Interviewer: The site on this target, an SH3 domain-containing protein from Gammaproteobacteria, mixes aromatic rings with amides and acids. How does a binder cover the rings while satisfying their polar neighbours?

The target sequence is: MKVIVNQAHVSNYPNPIRFNKGDPLMLGALDTEYPGWIRTRTEDGNEGWAPVQYIDRDELNQSQGTANTDYSAFELNTRQGDTLTVLSELNDWYRACNEDGTEGWVPVNTVVPFS

The starting 66-residue minibinder is: RSESERLAAAAEEHLRRARERYGDELGQTPEERAFNAFLASQLEYMRRFGRPQSPEAREQIRRRLQ

Structure prediction before any mutation:
Amino acid sequence: MKVIVNQAHVSNYPNPIRFNKGDPLMLGALDTEYPGWIRTRTEDGNEGWAPVQYIDRDELNQSQGTANTDYSAFELNTRQGDTLTVLSELNDWYRACNEDGTEGWVPVNTVVPFS
Amino acid sequence: RSESERLAAAAEEHLRRARERYGDELGQTPEERAFNAFLASQLEYMRRFGRPQSPEAREQIRRRLQ
């Protein structure tokens, strides 16, 4: 699916968290305003928000979990009129690819379907 | 009166002061300019949708603008 940016997205996130399937994770709270996002700390000590769907939480200690999917929190910067290819949708964000081949997250509300 | 409305008002005032002091550059350092570009994006989003785009955005705004 292709979309066109109708509201520029500018992030300020110079060191987004990343993890790979199988990585151990330390977990904080689910966000109460943004369903599906959990505070996550990776082994290198970096922290950020990750989709809870990508994490298998330990049943006995829910402050610990294991990544079930590769993930990067990197967000695409966009300008109005940019064309993006949507790869997936999760928790009100698209994982998308721009014309330069760069992949990252964009908010679903900043784009419209390409018609 | 909501927190989102309070954050939007703080963002608007912060950007007004940044433009007044620094003109179109909106900051003295690359870090200040990056934050202010981000904040302008969030203000537009908050005006349309009533909240910051993400928990990361909300926390960055809270931390920097109180």

Designer: Each trial alters the current lead, the best design so far. Nothing here is measured; structures and outcomes alike come from a predictive model.

Interviewer: The binder's loop residue S54 rests on target W93, and its Q60, in helix 3, hydrogen-bonds to target N12. Is binding preserved, improved or reduced following S54->L with Q60->H?

Designer: Greatly reduced, in the prediction. No reliable bound arrangement emerges, so contacts cannot explain the loss, and neither change can be singled out.

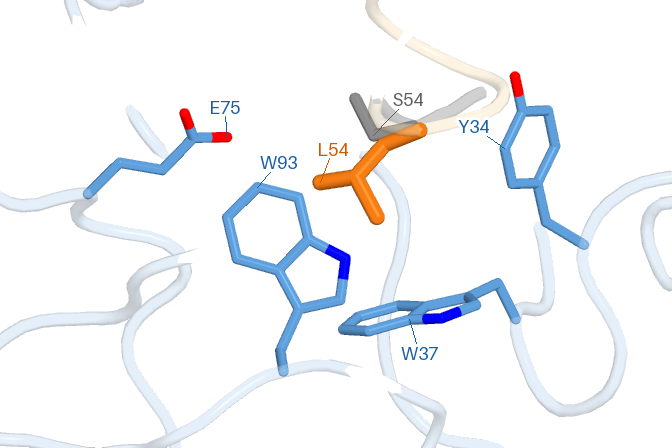
S54->L laid onto the earlier design's pose, with the old side chain gray, the new one orange, and target residues including W37 and W93 blue. In every panel, a dashed line is a polar contact in that particular model; only those that persist from model to model count as bonds in the text.

Interviewer: Binder E59, in helix 3, has no steady partner. Tighter or looser binding after E59->D?

Designer: Much tighter, as modelled, and this becomes the current lead. D59 hydrogen-bonds to target W49. The shorter side chain probably holds the same charge in a better place, with less flexibility to lose.

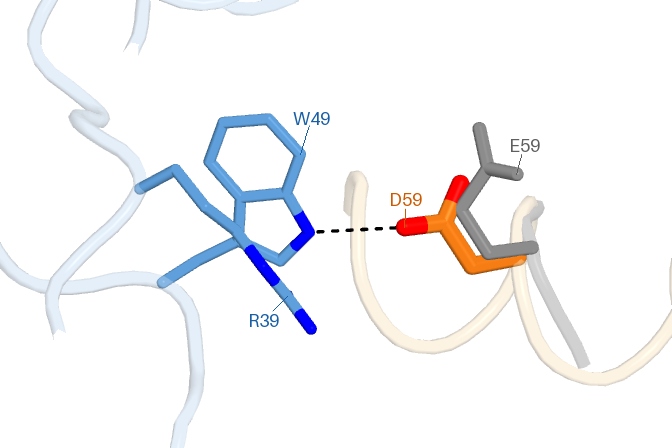
E59->D with target R39 and W49.

Interviewer: P55 starts the binder's helix 3, nestled against target Y34, W37 and W49. Is P55->V likely to strengthen binding?

Designer: No, it is predicted to weaken it greatly. Valine meets the same rings, plus target D31. I infer that proline's compact ring and restrained backbone matter more than simply touching them.

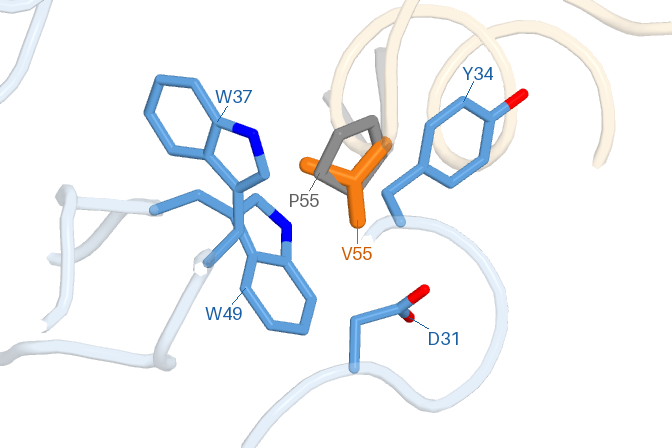
P55->V with target D31, Y34, W37 and W49.

Interviewer: What happens to binding with P55->M, which puts a flexible chain against those rings?

Designer: It is expected to fall sharply. Methionine reaches the same residues as valine, and binder Q53 gains packing against target H9. Hydrophobicity apparently cannot replace proline's shape.

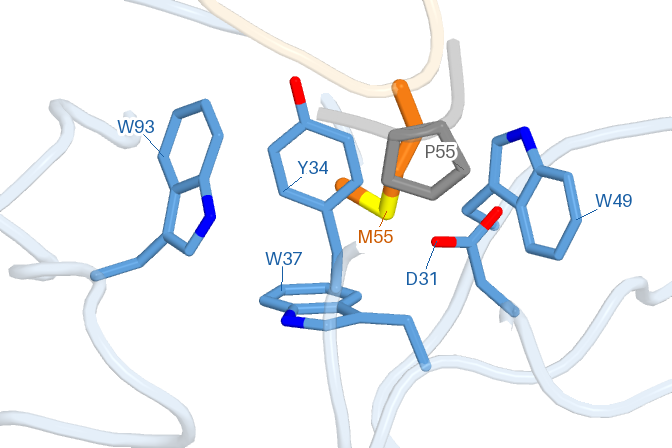
P55->M with target Y34, W37 and W49.

Interviewer: In the binder's loop, Q53 hydrogen-bonds to target H9 and touches target P107. Is Q53->H likely to make the binder stickier?

Designer: No, predicted binding is about unchanged, so Q53 stays. Histidine lies against target H9, W93 and P107, perhaps repaying the lost hydrogen bond with packing.

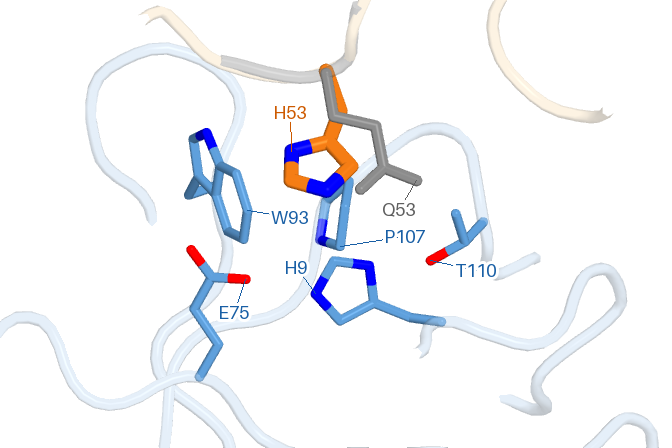
Q53->H with target H9, W93 and P107.

Interviewer: Binder F38, in helix 2, covers target S11 and N12. Is binding preserved, improved or reduced following F38->W?

Designer: Reduced, by the computation. Tryptophan also reaches target V10, and binder Q53 meets target W93, but binder Q60 loses a hydrogen bond to N12. The larger ring may fit this polar loop less comfortably.

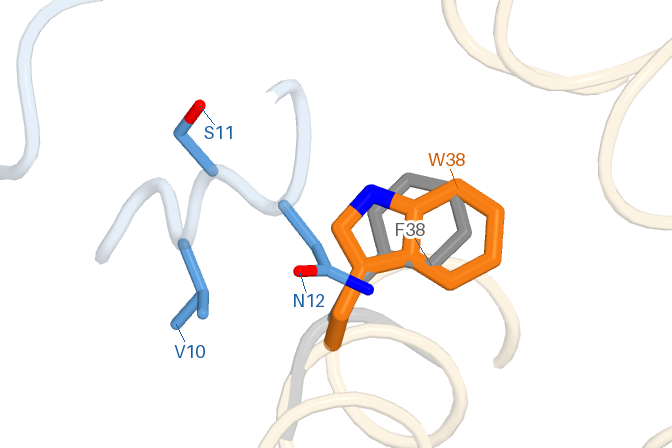
F38->W with target V10, S11 and N12.

Interviewer: The binder's loop residue R51 hydrogen-bonds to the target's E33 backbone and leans on its Y34. Tighter or looser after R51->S?

Designer: Neither, really, in the model, and R51 stays. Serine only grazes Y34, while binder Q53 gains contact with target W93. Arginine's contacts seem dispensable here.

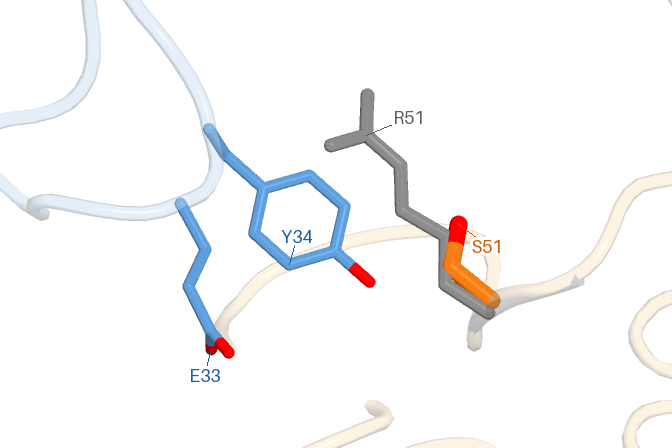
R51->S with target E33 and Y34.

Interviewer: On binder helix 2, S41 touches target V10 and hydrogen-bonds to its backbone, while F49 covers target N109. Is S41->A with F49->K likely to strengthen binding?

Designer: No, the prediction is weaker. Alanine still touches V10 but has no hydroxyl for the bond, and lysine scarcely reaches N109. Either loss could matter. Elsewhere, target R39 gains a salt bridge with binder D59 but also sits near the binder's positive R63.

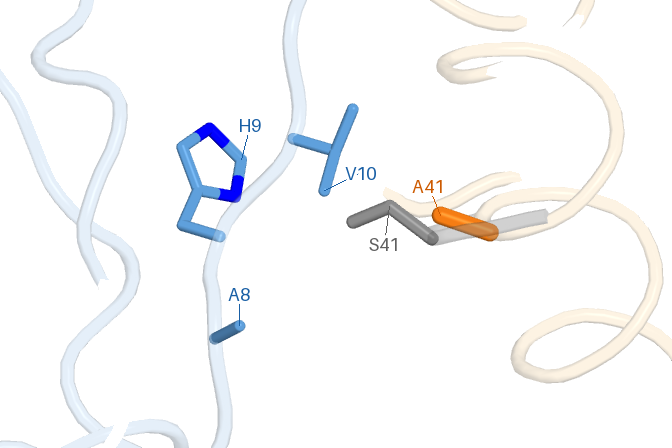
S41->A with target A8, H9 and V10.

Interviewer: Binder R48, also in helix 2, lies along target Q7 and hydrogen-bonds to it. What happens when R48->L accompanies S41->K, at the serine bonded to V10?

Designer: Modelled binding goes down. Lysine keeps contact with V10 without the backbone bond, leucine just brushes Q7, and binder E44 leaves Q7. Losing hydrogen bonds at both positions is a plausible cause.

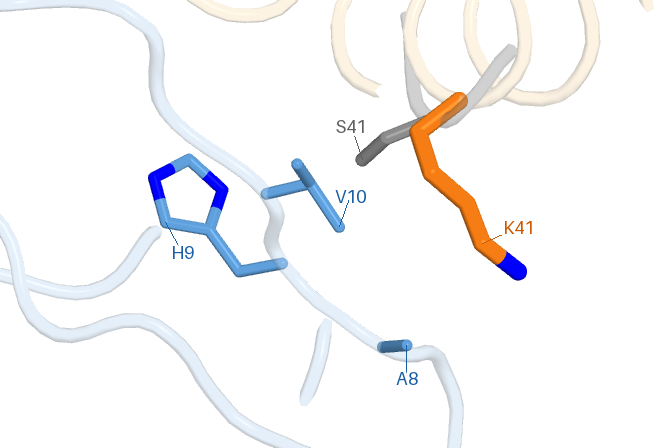
S41->K with target A8, H9 and V10.

Interviewer: Binder Q53 contacts target H9 and P107, and binder E56, in helix 3, touches target Y13. Is Q53->Y with E56->F likely to make it stickier?

Designer: No, it is predicted to be far less sticky. Phenylalanine spreads across target Y13, W37, G48, W49 and A73, but tyrosine only skims target Y34. Binder Y45 and R51 lose their hydrogen bonds too, so the added bulk may shift the whole fit.

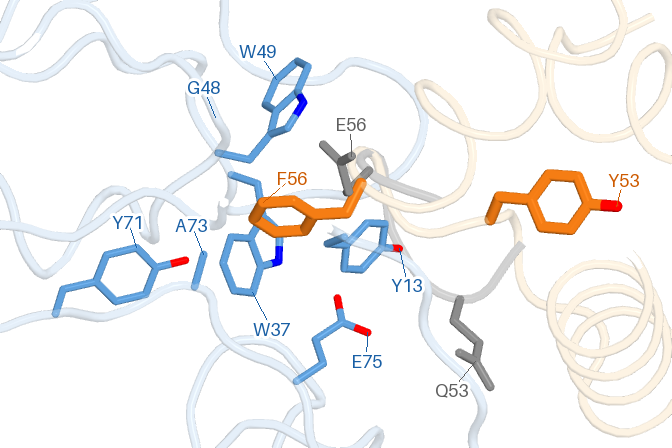
E56->F and Q53->Y with target Y13, W37, W49 and A73.

Interviewer: Binder F35, in helix 2, hardly reaches target N12, while R48 bonds to target Q7. Is binding preserved, improved or reduced following F35->W with R48->V?

Designer: Reduced, as computed. Tryptophan remains marginal, valine has no steady partner, and binder Q60 loses a bond to N12. I suspect the lost Q7 contact, though it isn't isolated.

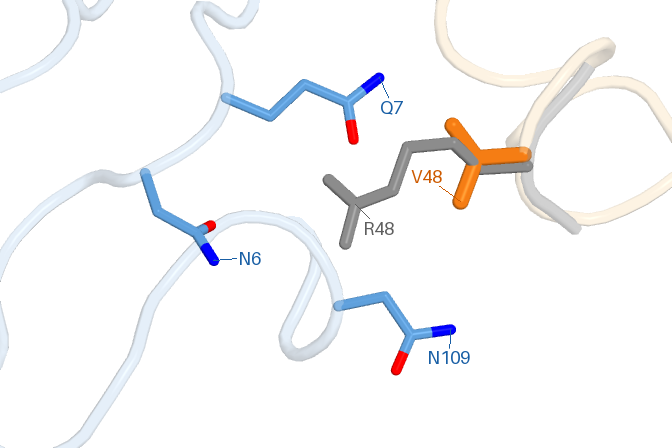
R48->V with target N6, Q7 and N109.

Interviewer: Tighter or looser after R48->H with E56->I, replacing the partners of target Q7 and Y13?

Designer: Much looser, the model predicts. Histidine lets go of Q7, while isoleucine touches target Y13 and W49. Binder D59 gains a salt bridge to target R39, but binder Y45 leaves target T110 and binder Q60 loses a bond. The gains apparently cannot cover the losses.

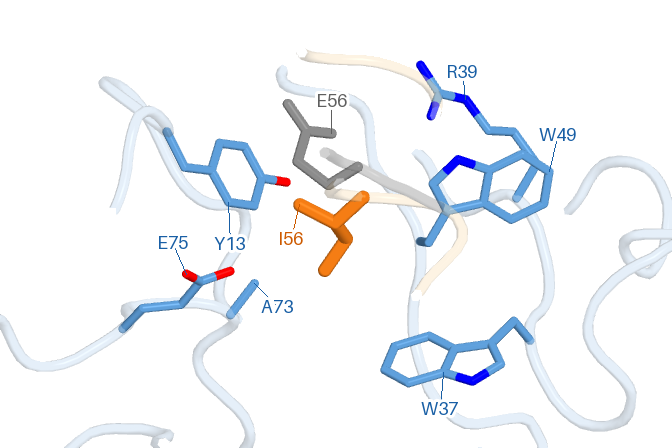
E56->I with target Y13, R39 and W49.

Interviewer: Binder R58, in helix 3, forms salt bridges with target D31 and E33 and rests on target Y34. What happens with R58->L plus R48->Q, at Q7's partner?

Designer: Predicted binding drops steeply. Leucine only brushes E33 and Y34, and glutamine hardly reaches Q7. Removing the charge facing those acids probably hurts, though both changes may contribute.

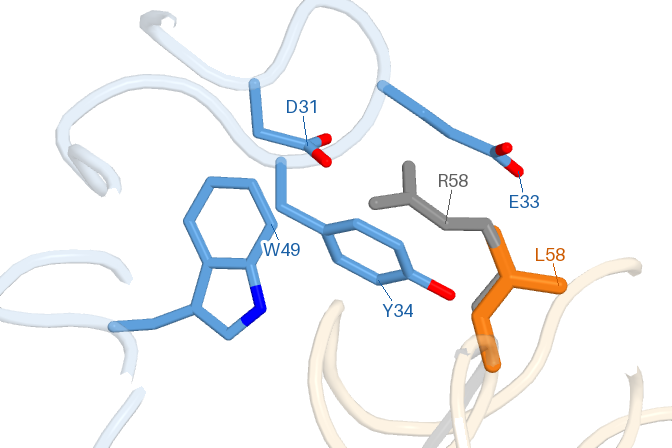
R58->L with target D31, E33 and Y34.

Interviewer: Binder E44, in helix 2, lies against target Q7, and binder Q53 meets target H9 and P107. Is E44->R with Q53->T likely to make it stickier?

Designer: Yes, stickier in the prediction, and both join D59 in the current lead. Arginine only grazes Q7. Threonine sits against target W93 and P107, and its backbone hydrogen-bonds to W93. A shorter side chain may let the loop settle closer, but the credit belongs to the pair.

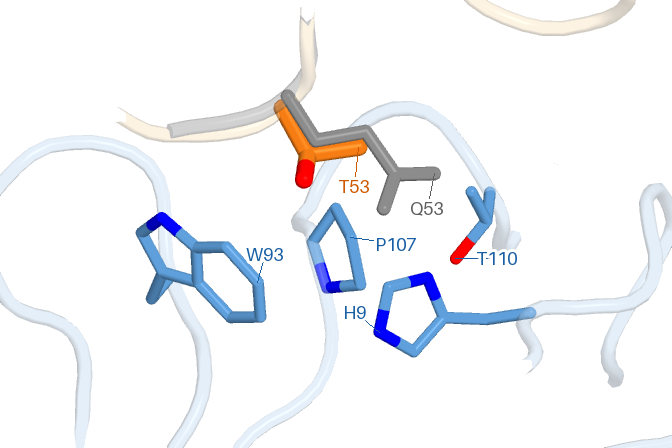
Q53->T with target H9, W93 and P107.

Interviewer: Binder S41 bonds to target V10, and binder P55 now touches target D31, Y34, W37 and W49. Is binding preserved, improved or reduced following S41->I with P55->S?

Designer: Heavily reduced, as modelled, with no dependable pose to inspect. Giving up both the hydroxyl at 41 and the proline ring may be responsible.

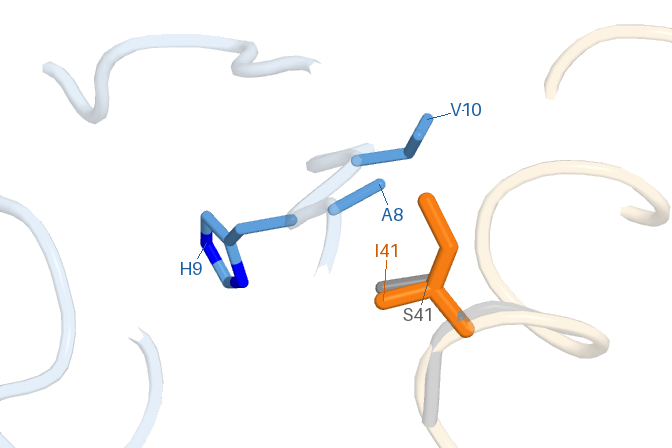
S41->I laid onto the earlier design's pose, with target A8, H9 and V10.

Interviewer: Tighter or looser after R58->K, at the arginine bridging target D31 and E33?

Designer: Neither, by the prediction, so R58 stays. Lysine loses D31 but keeps the E33 salt bridge and contact with target Y34, suggesting that a long, positive side chain suffices.

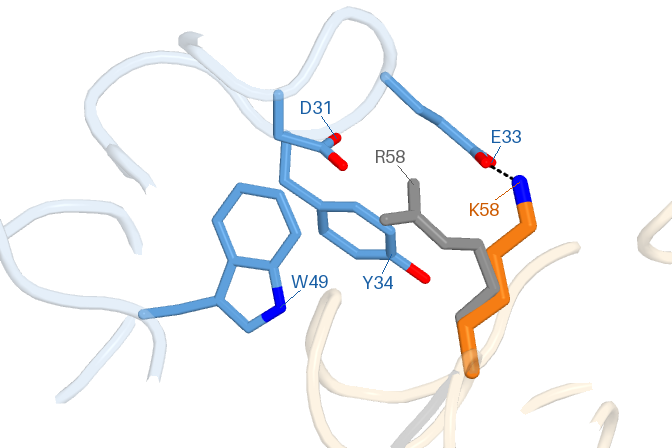
R58->K with target D31, E33 and Y34.

Interviewer: Binder R51 still holds the target's E33 backbone and Y34. Is R51->M likely to strengthen binding?

Designer: No, it is expected to weaken it greatly. Methionine only skims target Y34, D92 and N109, and binder Q60 loses a bond to target N12. Serine was tolerated, albeit in an earlier lead, so losing arginine's contacts is an incomplete explanation. Perhaps a long, greasy chain suits this polar edge poorly.

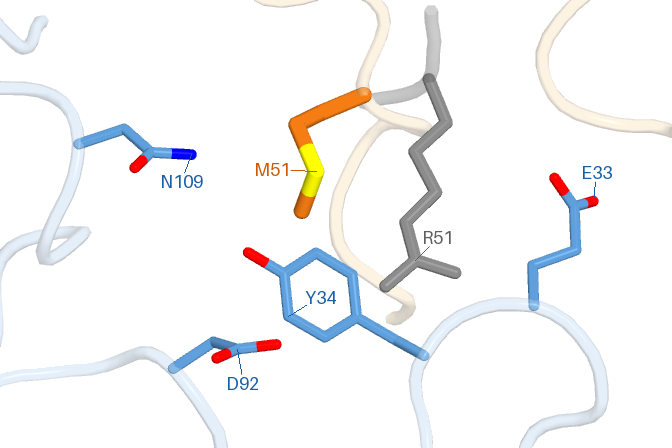
R51->M with target E33, Y34, D92 and N109.

Interviewer: Binder Y45, in helix 2, covers target N109 and T110 and hydrogen-bonds to N109. What happens in the Y45->L variant?

Designer: Computed binding goes down. Leucine touches target Q7 and T110 but loses N109, probably because it lacks tyrosine's reach and hydroxyl.

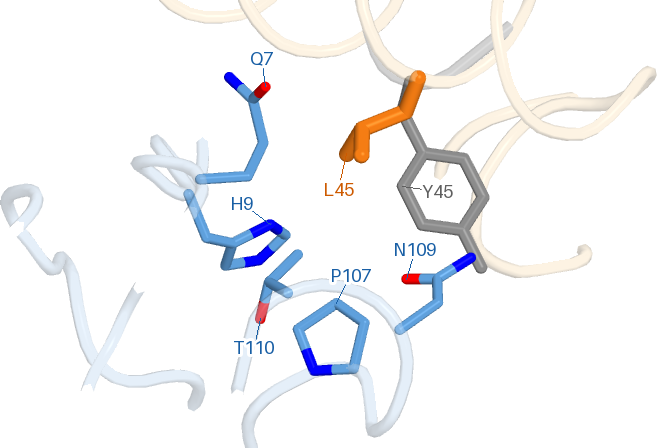
Y45->L with target Q7, N109 and T110.

Interviewer: Binder F49 also rests on target N109. Is F49->Y likely to make it stickier?

Designer: No, it is predicted to be about the same, and F49 stays. Tyrosine adds a hydrogen bond to the N109 backbone, while binder Q60 loses one to target N12. The new bond may merely replace one with water.

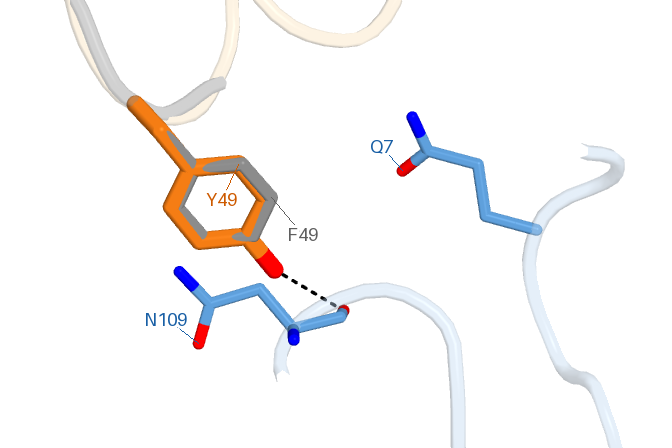
F49->Y with target Q7 and N109.

Interviewer: Which design comes out best overall?

Designer: The one carrying E44->R, Q53->T and E59->D, which has a confidently modelled interface and is predicted to bind far better than the start.

Its sequence is: RSESERLAAAAEEHLRRARERYGDELGQTPEERAFNAFLASQLRYMRRFGRPTSPEARDQIRRRLQ

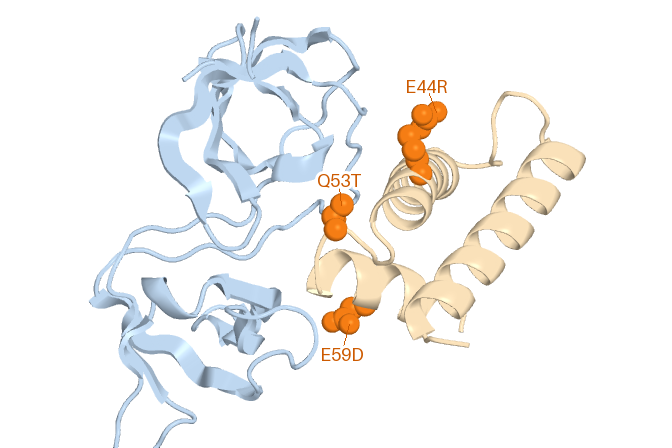
The final complex, with the target pale blue, the binder pale orange, and the side chains from E44->R, Q53->T and E59->D as orange spheres.

Interviewer: What does this target want from a binder?

Designer: On binder helix 3, the predictions favor proline at 55 against target Y34, W37 and W49, a short acid at 59 for W49, and arginine or lysine at 58 facing the target's acids. In the loop, they favor threonine at 53 against target W93, seen only alongside R44 in helix 2.

Along helix 2, they favor phenylalanine over tryptophan at 38, tyrosine at 45, and phenylalanine or tyrosine at 49, the latter two positions meeting target N109. Serine at 41 for the target's V10 backbone and arginine at 48 for its Q7 also look useful, though that evidence comes from paired changes.

They argue against replacing P55, putting methionine at 51, or installing large aromatics at 53 and 56 together. Touching more of this target often fails to improve predicted binding, so keep the close fit and polar partners before adding bulk.